# Shaping a minibinder to a cytochrome c domain

The surface this binder covers on its target, a cytochrome c domain-containing protein, joins a short helical stretch to several neighboring loops. It offers aromatic and aliphatic side chains to pack against, along with polar side chains and exposed backbone for hydrogen bonds. Every structure and binding verdict here comes from calculation, not experiment.

Target sequence: MIKYGLRLLAGVLVAAPVLAGSAQAASDGLTVYNTNCSVCHQAGGVGMPGQFPVLKNRIDKIAATPEGKKYLADVVLNGLHGPLQAGGVAYAGFMPSLKALSDEDIAAVLSYVASLGDTKPAPTLTAEDVKAARATPKKGPEMQAERNALNAAHSIP

Starting binder, 65 residues: QQSFQQQLEQDEKRKEALKQMLKEIKKAIDEEDDSEELKEQYKVLKRIFDRLVEKIQRMMEKQQQ

Predicted structure:
């Protein structure tokens, strides 16, 4: 009997308990990324230097600390507006708010993007991390202050 | 392979997400910032959006064949 997990339904009566309303099917970070992020940040998070920052090999470094994880969640939830540098390249710094995504989807996509780096084990975020960040929304100046503080403490790549 | 219908559905979702992004960046340009960099970012996103619309149209035409 193959493909158990979600599929025990097929092999045994048993899996009936996988009821509607369970945590929706584990958010697939790659699918969330391809739907909402890759139009700008490109497949594999390679970005378009000068237009949209590279994520590969950057997000895993940022996510290495709790403050970095909070910042990443805040970026997706609140967006960015204003000049910034990433990987030594300057950007206009506009990123739209994606707060309409669920906490689970945001956690999954940030964990997926963090997995595109070389940090082992790859950092992950949880829906609880995103929920905590959503409780304290930030506007542009607060986002810039958070980025500046994080960079002073941990050197954002 | 899930294939043609699932790809079309995913591309429609990507189109709607990109449409919202274009609205937000245009609002930022109109209200807060007329920088050349932000306008160039808008042009790049608009080109991506237009190509996606064309891709979806070709997929729908194939569906009719």
């Amino acid at each position: 009997m193959i493909k158990y997990g979600l599929r025990l339904l097929a092999g045994v009566l048993v899996a009936a308990p996988v009821l509607a309303g369970s945590a929706q099917a584990a958010s697939d970070g790659l699918t969330v990324y391809n739907t909402n992020c890759s139009v700008c940040h490109q497949a594999g998070g390679v970005g378009m230097p000068g237009q949209f920052p590279v994520l590969k090999n950057r997000i895993d470094k940022i996510a290495a600390t709790p403050e970095g994880k909070k910042y990443l969640a805040d970026v997706v939830l609140n967006g960015l507006h204003g000049p910034l540098q990433a990987g030594g390249v300057a950007y206009a710094g506009f990123m739209p708010s994606l707060k309409a995504l669920s906490d689970e989807d945001i956690a999954a996509v940030l964990s997926y993007v963090a997995s595109l780096g070389d940090t082992k084990p790859a950092p992950t975020l949880t829906a609880e991390d995103v929920k905590a960040a959503r409780a304290t929304p930030k506007k542009g100046p607060e986002m810039q202050a958070e980025r500046n503080a994080l960079n002073a403490a941990h050197s954002i790549p | 392979q899930q294939s043609f219908q699932q790809q079309l559905e995913q591309d429609e979702k990507r189109k709607e997400a990109l449409k919202q992004m274009l609205k937000e960046i245009k609002k930022a340009i109109d209200e807060e910032d007329d920088s050349e960099e932000l306008k160039e970012q808008y042009k790049v996103l608009k080109r991506i959006f237009d190509r996606l619309v064309e891709k979806i149209q070709r997929m729908m035409e194939k569906q009719q064949q």

At the start, binder helix 1 runs from the target's N34, T35, S38 and V39 to its F94, P96 and S97. Helix 2 covers the target's Q51, F52 and F94, and the binder's connecting loop reaches target H81. Mutations always refer to the binder. Each round modifies the current lead, the best design so far, and is compared with it.

## Round 1

Problem: What does F49→Y, in helix 2, do to the prediction?

Solution: The calculation rates it about level with the starting design, which remains the lead. Neither ring makes a steady contact with the target, so the added hydroxyl has no evident partner there. Binder M21 loses its packing on target V39, at no apparent cost.

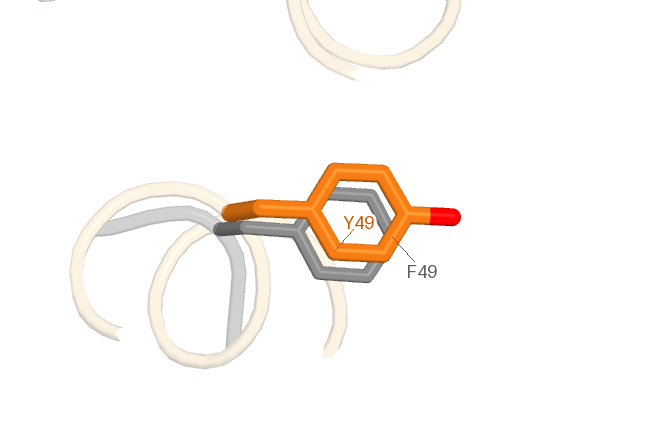
F49→Y is shown with no target residue near enough to draw; close-ups color the old side chain gray, the new one orange and target residues blue. Here and below, any dashes link polar atoms that lie close in one sampled model; the text counts only contacts that most of the models share.

## Round 2

Problem: How does R14→I/E24→Q, both in helix 1, fare?

Solution: It is a poorer predicted binder and is dropped. The model cannot place it reliably on the target. In the lead, binder R14 hydrogen-bonds to target S38 and the N34 backbone while packing on T35 and V39. Isoleucine's side chain cannot form those bonds, a plausible cause, although this round cannot separate the two mutations.

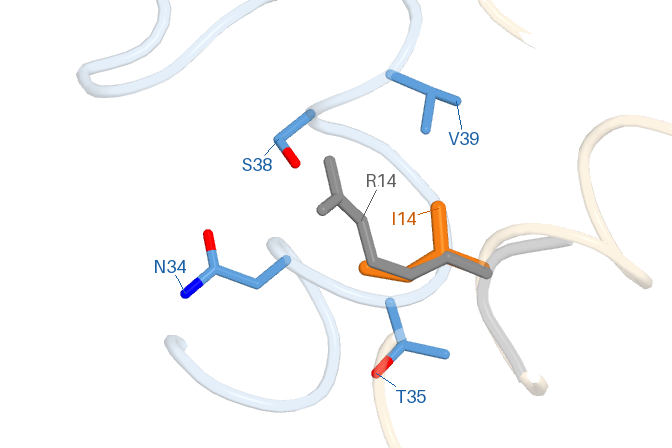
R14→I, laid onto the earlier design's pose, with target N34, T35, S38 and V39.

## Round 3

Problem: What follows from K13→L/R14→H in helix 1 together with D33→H in the loop?

Solution: The variant underperforms in silico, so the lead stands. Again no dependable binding arrangement emerges. Binder K13 and D33 only graze target T35 and H81, respectively, making R14 the likelier loss. Histidine can hydrogen-bond, but it may lack the reach of arginine.

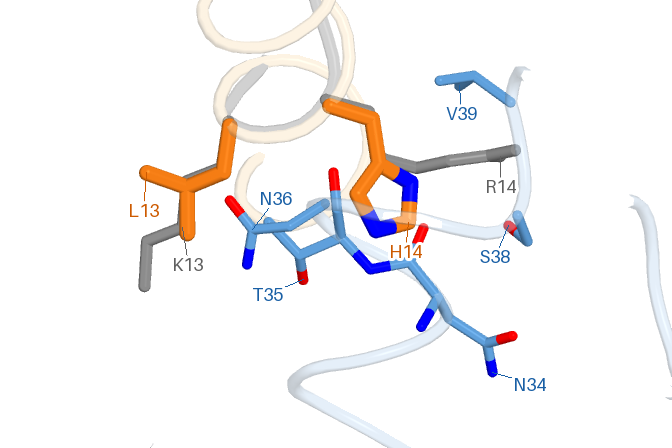
R14→H and K13→L, laid onto the earlier design's pose, with target N34, T35, N36, S38 and V39.

## Round 4

Problem: How does E24→Q/E37→R, one mutation in each helix, compare?

Solution: This pair is favored by the calculation and becomes the current lead. Binder Q24 keeps glutamate's packing on target P96 and its hydrogen bond to the S97 backbone, without the charge. Binder R37 rests against target A92, which E37 scarcely reached. The extra packing or the loss of negative charge could explain the gain. Q24's presence here also points to R14→I as the trouble in round 2.

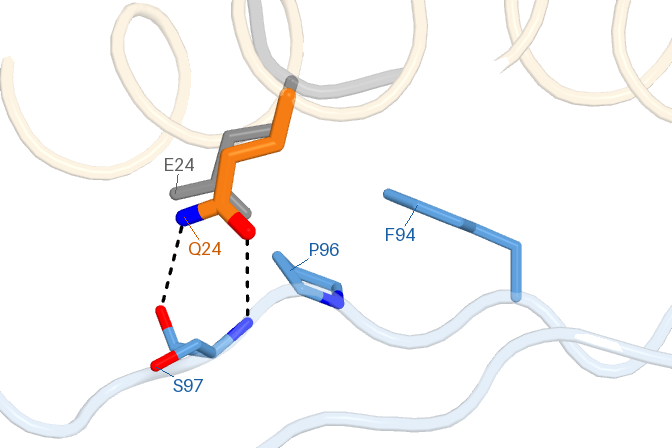
E24→Q with target F94, P96 and S97.

## Round 5

Problem: What happens with R14→I in helix 1 and R37→D/Q41→S in helix 2?

Solution: The variant comes out behind in the prediction and is set aside. The binder shifts on the target. Its I14 lies against target M48, away from arginine's partners, and its D37 meets target G82 instead of A92. Binder S41 trades glutamine's backbone hydrogen bonds to target Q51 and F94 for bonds to the G82, A92 and G93 backbone. Binder Q24 loses target P96 and S97. The new contacts apparently fail to replace the old ones.

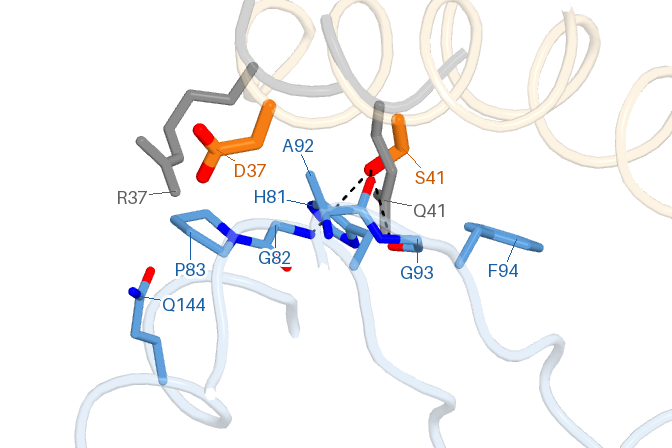
Q41→S and R37→D, with the old binder laid onto the new pose, beside target H81, G82, P83, A92, G93, F94 and Q144.

## Round 6

Problem: Where does Q24→V/E32→W, in helix 1 and the loop, leave the design?

Solution: It is less likely to bind, by the model, and the lead is retained. Binder V24 packs on target F94 but gives up P96 and the S97 backbone bond. Binder W32 still touches target H81 but lacks glutamate's hydrogen bond to it. Both mutations exchange polar pairing for packing alone, and either could be responsible.

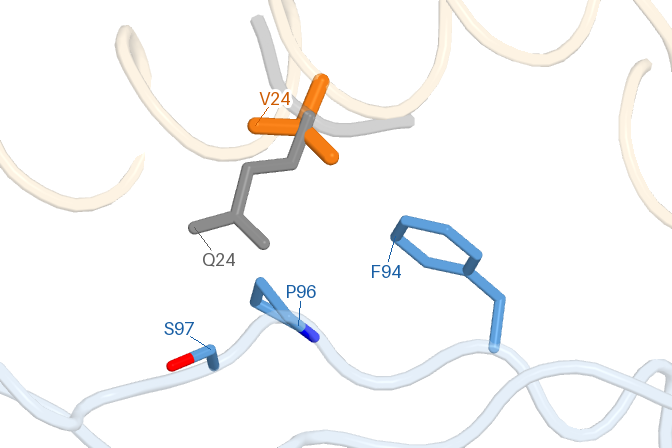
Q24→V with target F94, P96 and S97.

## Round 7

Problem: What is the effect of R14→Y/R37→Q, one in each helix?

Solution: The calculation strongly disfavors the pair, and it is discarded. No reliable complex is found, so new contacts cannot be assigned. Tyrosine's rigid ring probably cannot follow arginine's path across target N34, T35 and V39, though losing binder R37, which packs on target A92, may contribute.

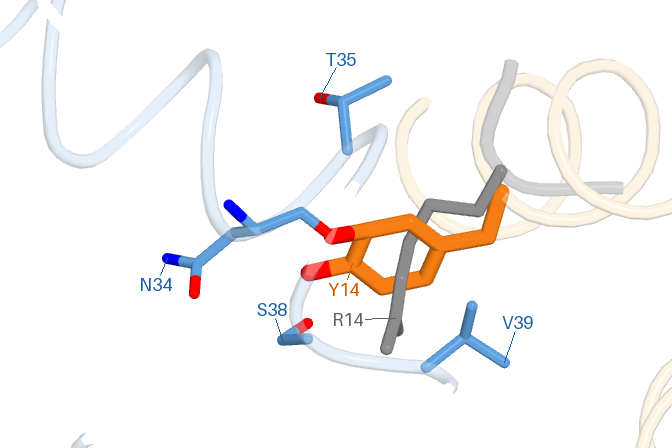
R14→Y with target N34, T35, S38 and V39.

## Round 8

Problem: How does the model judge Q24→R/E32→V, in helix 1 and the loop?

Solution: This is a much poorer predicted binder, leaving the lead unchanged. Its placement on the target is uncertain. Arginine is longer than glutamine and positively charged, and may fit badly beside target P96 and S97. Valine cannot supply the hydrogen bond to target H81. The blame cannot be divided from this round.

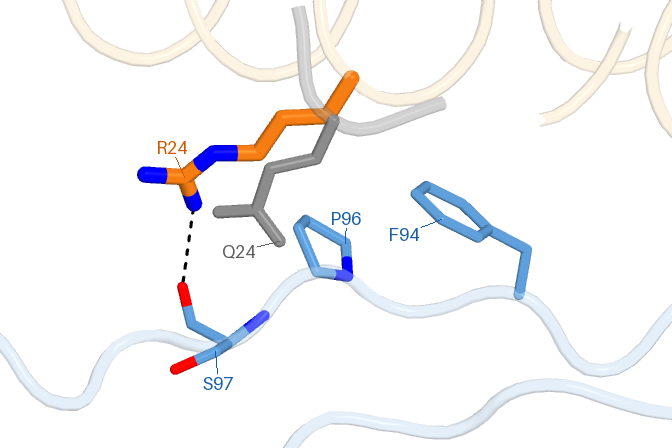
Q24→R with target F94, P96 and S97.

## Round 9

Problem: What comes of Q20→D in helix 1 with L45→F in helix 2?

Solution: The variant outperforms in silico and takes over as lead. Binder L45 packed only on target F52, whereas F45 also reaches C40 and P96, suggesting that the larger ring fills a hydrophobic space between them. Binder D20 just brushes target S97, where Q20 had no steady contact. Elsewhere, binder I48 gains packing on target F52 and binder Q24 on S97, while some contacts lapse, including binder Q41's bond to the target F94 backbone. F45 is the likelier contributor, but is not tested alone.

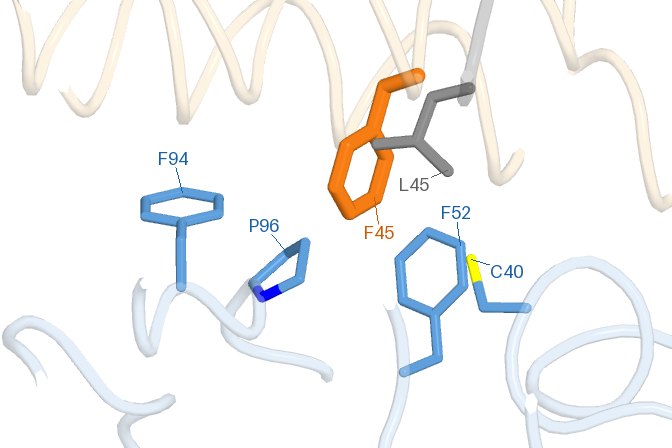
L45→F with target C40, F52, F94 and P96.

## Round 10

Problem: What does A17→N, in helix 1, do by itself?

Solution: It yields a better predicted binder, which becomes the lead. Alanine sat close to target T35 and N36 but hardly touched them. Asparagine's amide hydrogen-bonds to the T35 backbone and to N36. This mutation stands alone, so it earns the credit, most likely by giving those polar groups a partner.

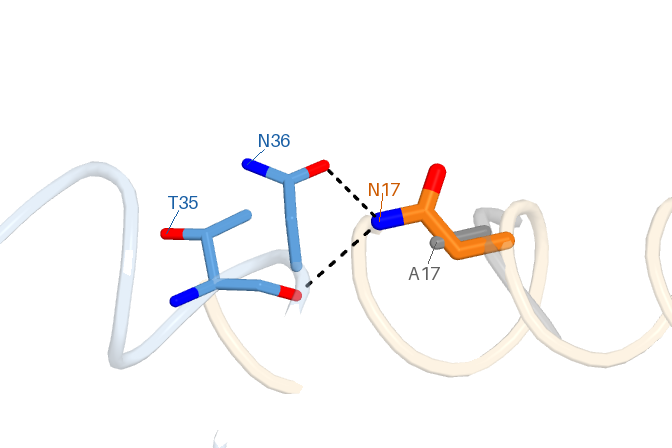
A17→N with target T35 and N36.

## Round 11

Problem: How does Q10→L/E16→A in helix 1, plus E40→R in helix 2, compare?

Solution: The combination comes out ahead in the prediction, and all three mutations are carried forward. Binder Q10 only skimmed target N34 and T35, while L10 packs on T35, whose methyl group suits a nonpolar neighbor. Binder positions 16 and 40 have no steady target contact before or after, but could act through helix stability or overall charge.

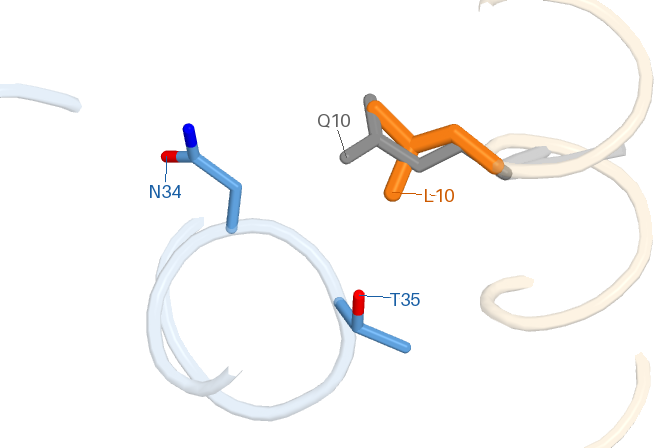
Q10→L with target N34 and T35.

## Round 12

Problem: What results from L10→A/Q24→R, both in helix 1?

Solution: The design is far less likely to bind, by the model, and is not kept. It has no trustworthy docked structure. Alanine is probably too short to preserve leucine's packing on target T35. Arginine displaces a glutamine that lies against target F94, P96 and S97. Q24→R is shared with round 8, which makes it the main suspect, though it never appears alone.

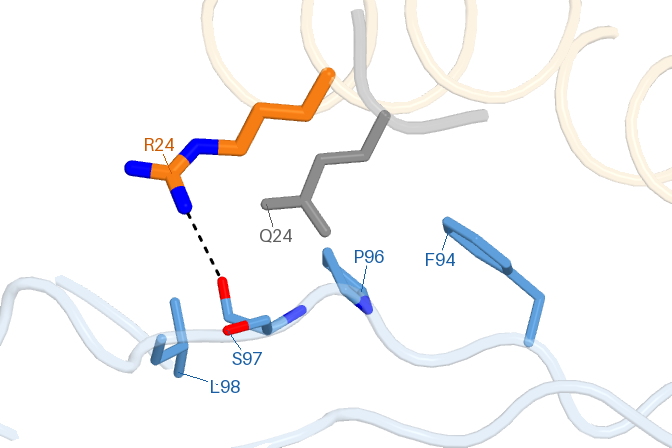
Q24→R with target F94, P96, S97 and L98.

## Round 13

Problem: What about I25→L in helix 1 with F49→Y/L52→T in helix 2?

Solution: The variant is disfavored by the calculation, and the lead holds. Binder L25 packs on target F94 as isoleucine did, though binder Q41 loses that contact. Binder positions 49 and 52 remain off the interface, so contacts explain little. Since F49→Y was neutral earlier, threonine may be the problem, weakening the binder's own helix or core.

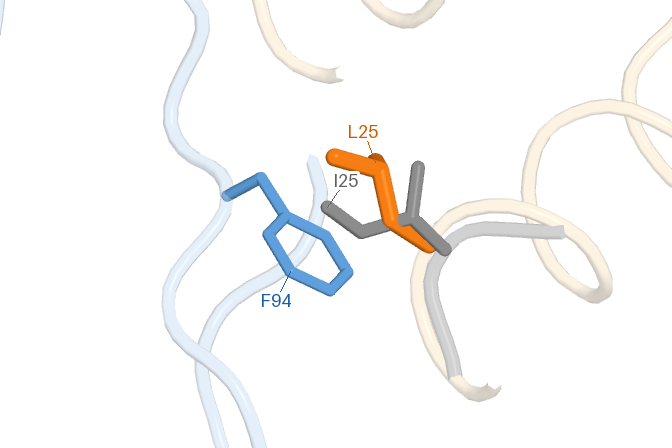
I25→L with target F94.

## Round 14

Problem: How does Q41→S/V44→I, both in helix 2, fare?

Solution: Predicted binding is essentially unchanged, so the lead stays. Binder S41 only grazes target A92 and F94, giving up glutamine's packing on F94. Binder I44 covers target Q51 and F52 just as valine did. Either both mutations are tolerated or their effects offset each other.

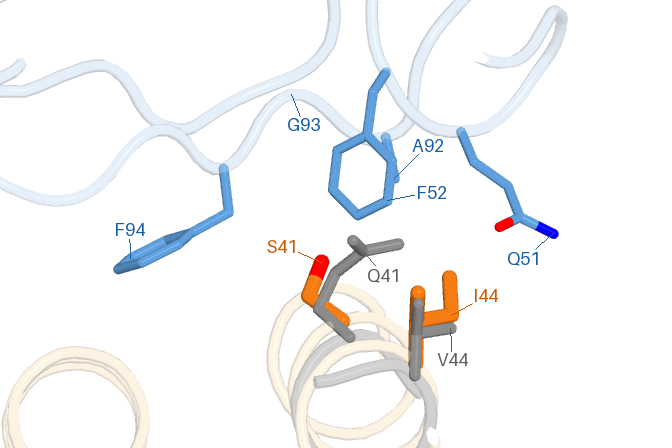
V44→I and Q41→S with target Q51, F52, A92, G93 and F94.

## Round 15

Problem: What does I25→L/E32→D, in helix 1 and the loop, change?

Solution: It roughly ties with the lead in silico and is not adopted. Binder L25 again packs on target F94, and binder Q41 again loses it, so these changes seem unlikely to explain round 13. The shorter D32 loses the hydrogen bond to target H81. That bond appears dispensable here, hinting that position 24 mattered more in rounds 6 and 8.

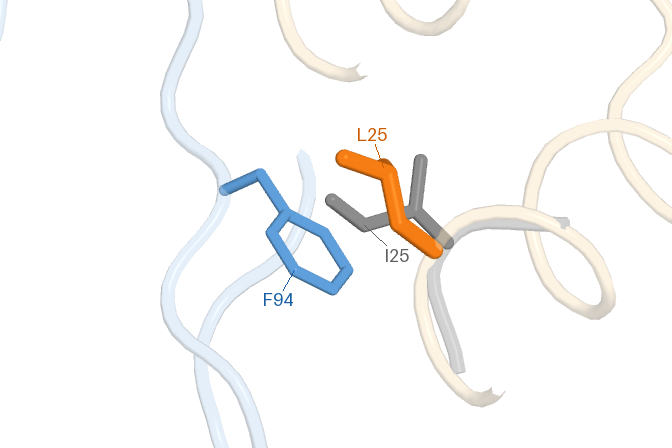
I25→L with target F94.

## Round 16

Problem: How does M21→L/I25→V, both in helix 1, compare?

Solution: The prediction puts it on a par with the lead, which is retained. Binder L21 takes over methionine's packing on target P96, and binder V25 still reaches target F94, although binder Q41 no longer does. These positions seem to accept similar hydrophobic side chains.

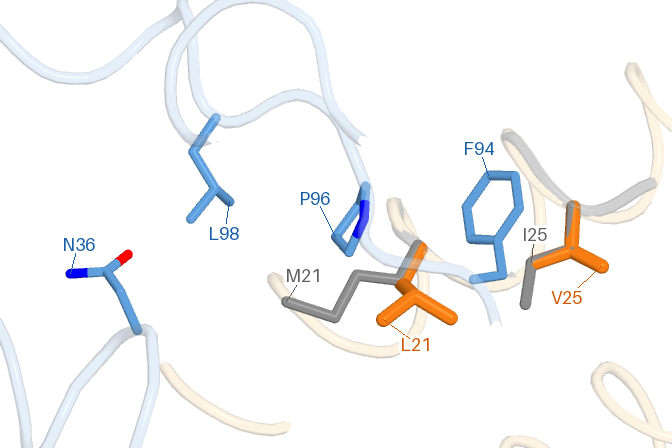
M21→L and I25→V with target N36, F94, P96 and L98.

## The best design

The lead from round 11 is the best overall. It carries Q10→L/E16→A/A17→N/Q20→D/E24→Q/E37→R/E40→R/L45→F and is a far better predicted binder than the start, with a confidently modelled interface.

Final binder: QQSFQQQLELDEKRKANLKDMLKQIKKAIDEEDDSERLKRQYKVFKRIFDRLVEKIQRMMEKQQQ

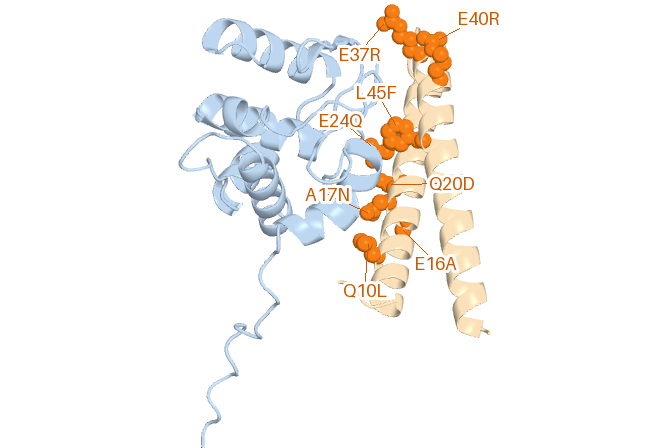
The whole final complex, with the target pale blue, the binder pale orange and side chains that differ from the start as orange spheres.

## What this target wants

Along the target's helical stretch, the predictions favor hydrogen bonds flanked by packing. Binder R14 bonds to target S38 and the N34 backbone, binder N17 pairs with target T35 and N36, and binder L10 and L18 cover target T35 and V39, respectively. N17 is the only improvement shown in isolation.

Over the loops, they favor hydrophobic cover: binder F45 against target C40, F52 and P96, binder V44 and I48 on target F52, and binder I25 and L38 on target F94. Beside this patch, the preferred designs have glutamine at binder position 24, bonding to the target S97 backbone, and arginine at 37, against target A92.

Modest substitutions at binder positions 21, 25, 32, 41 and 44 appear tolerable in the combinations tested. The predictions argue against replacing binder R14, against valine and especially arginine at 24, and more tentatively against threonine at 52, although each of these warnings comes from variants with several mutations.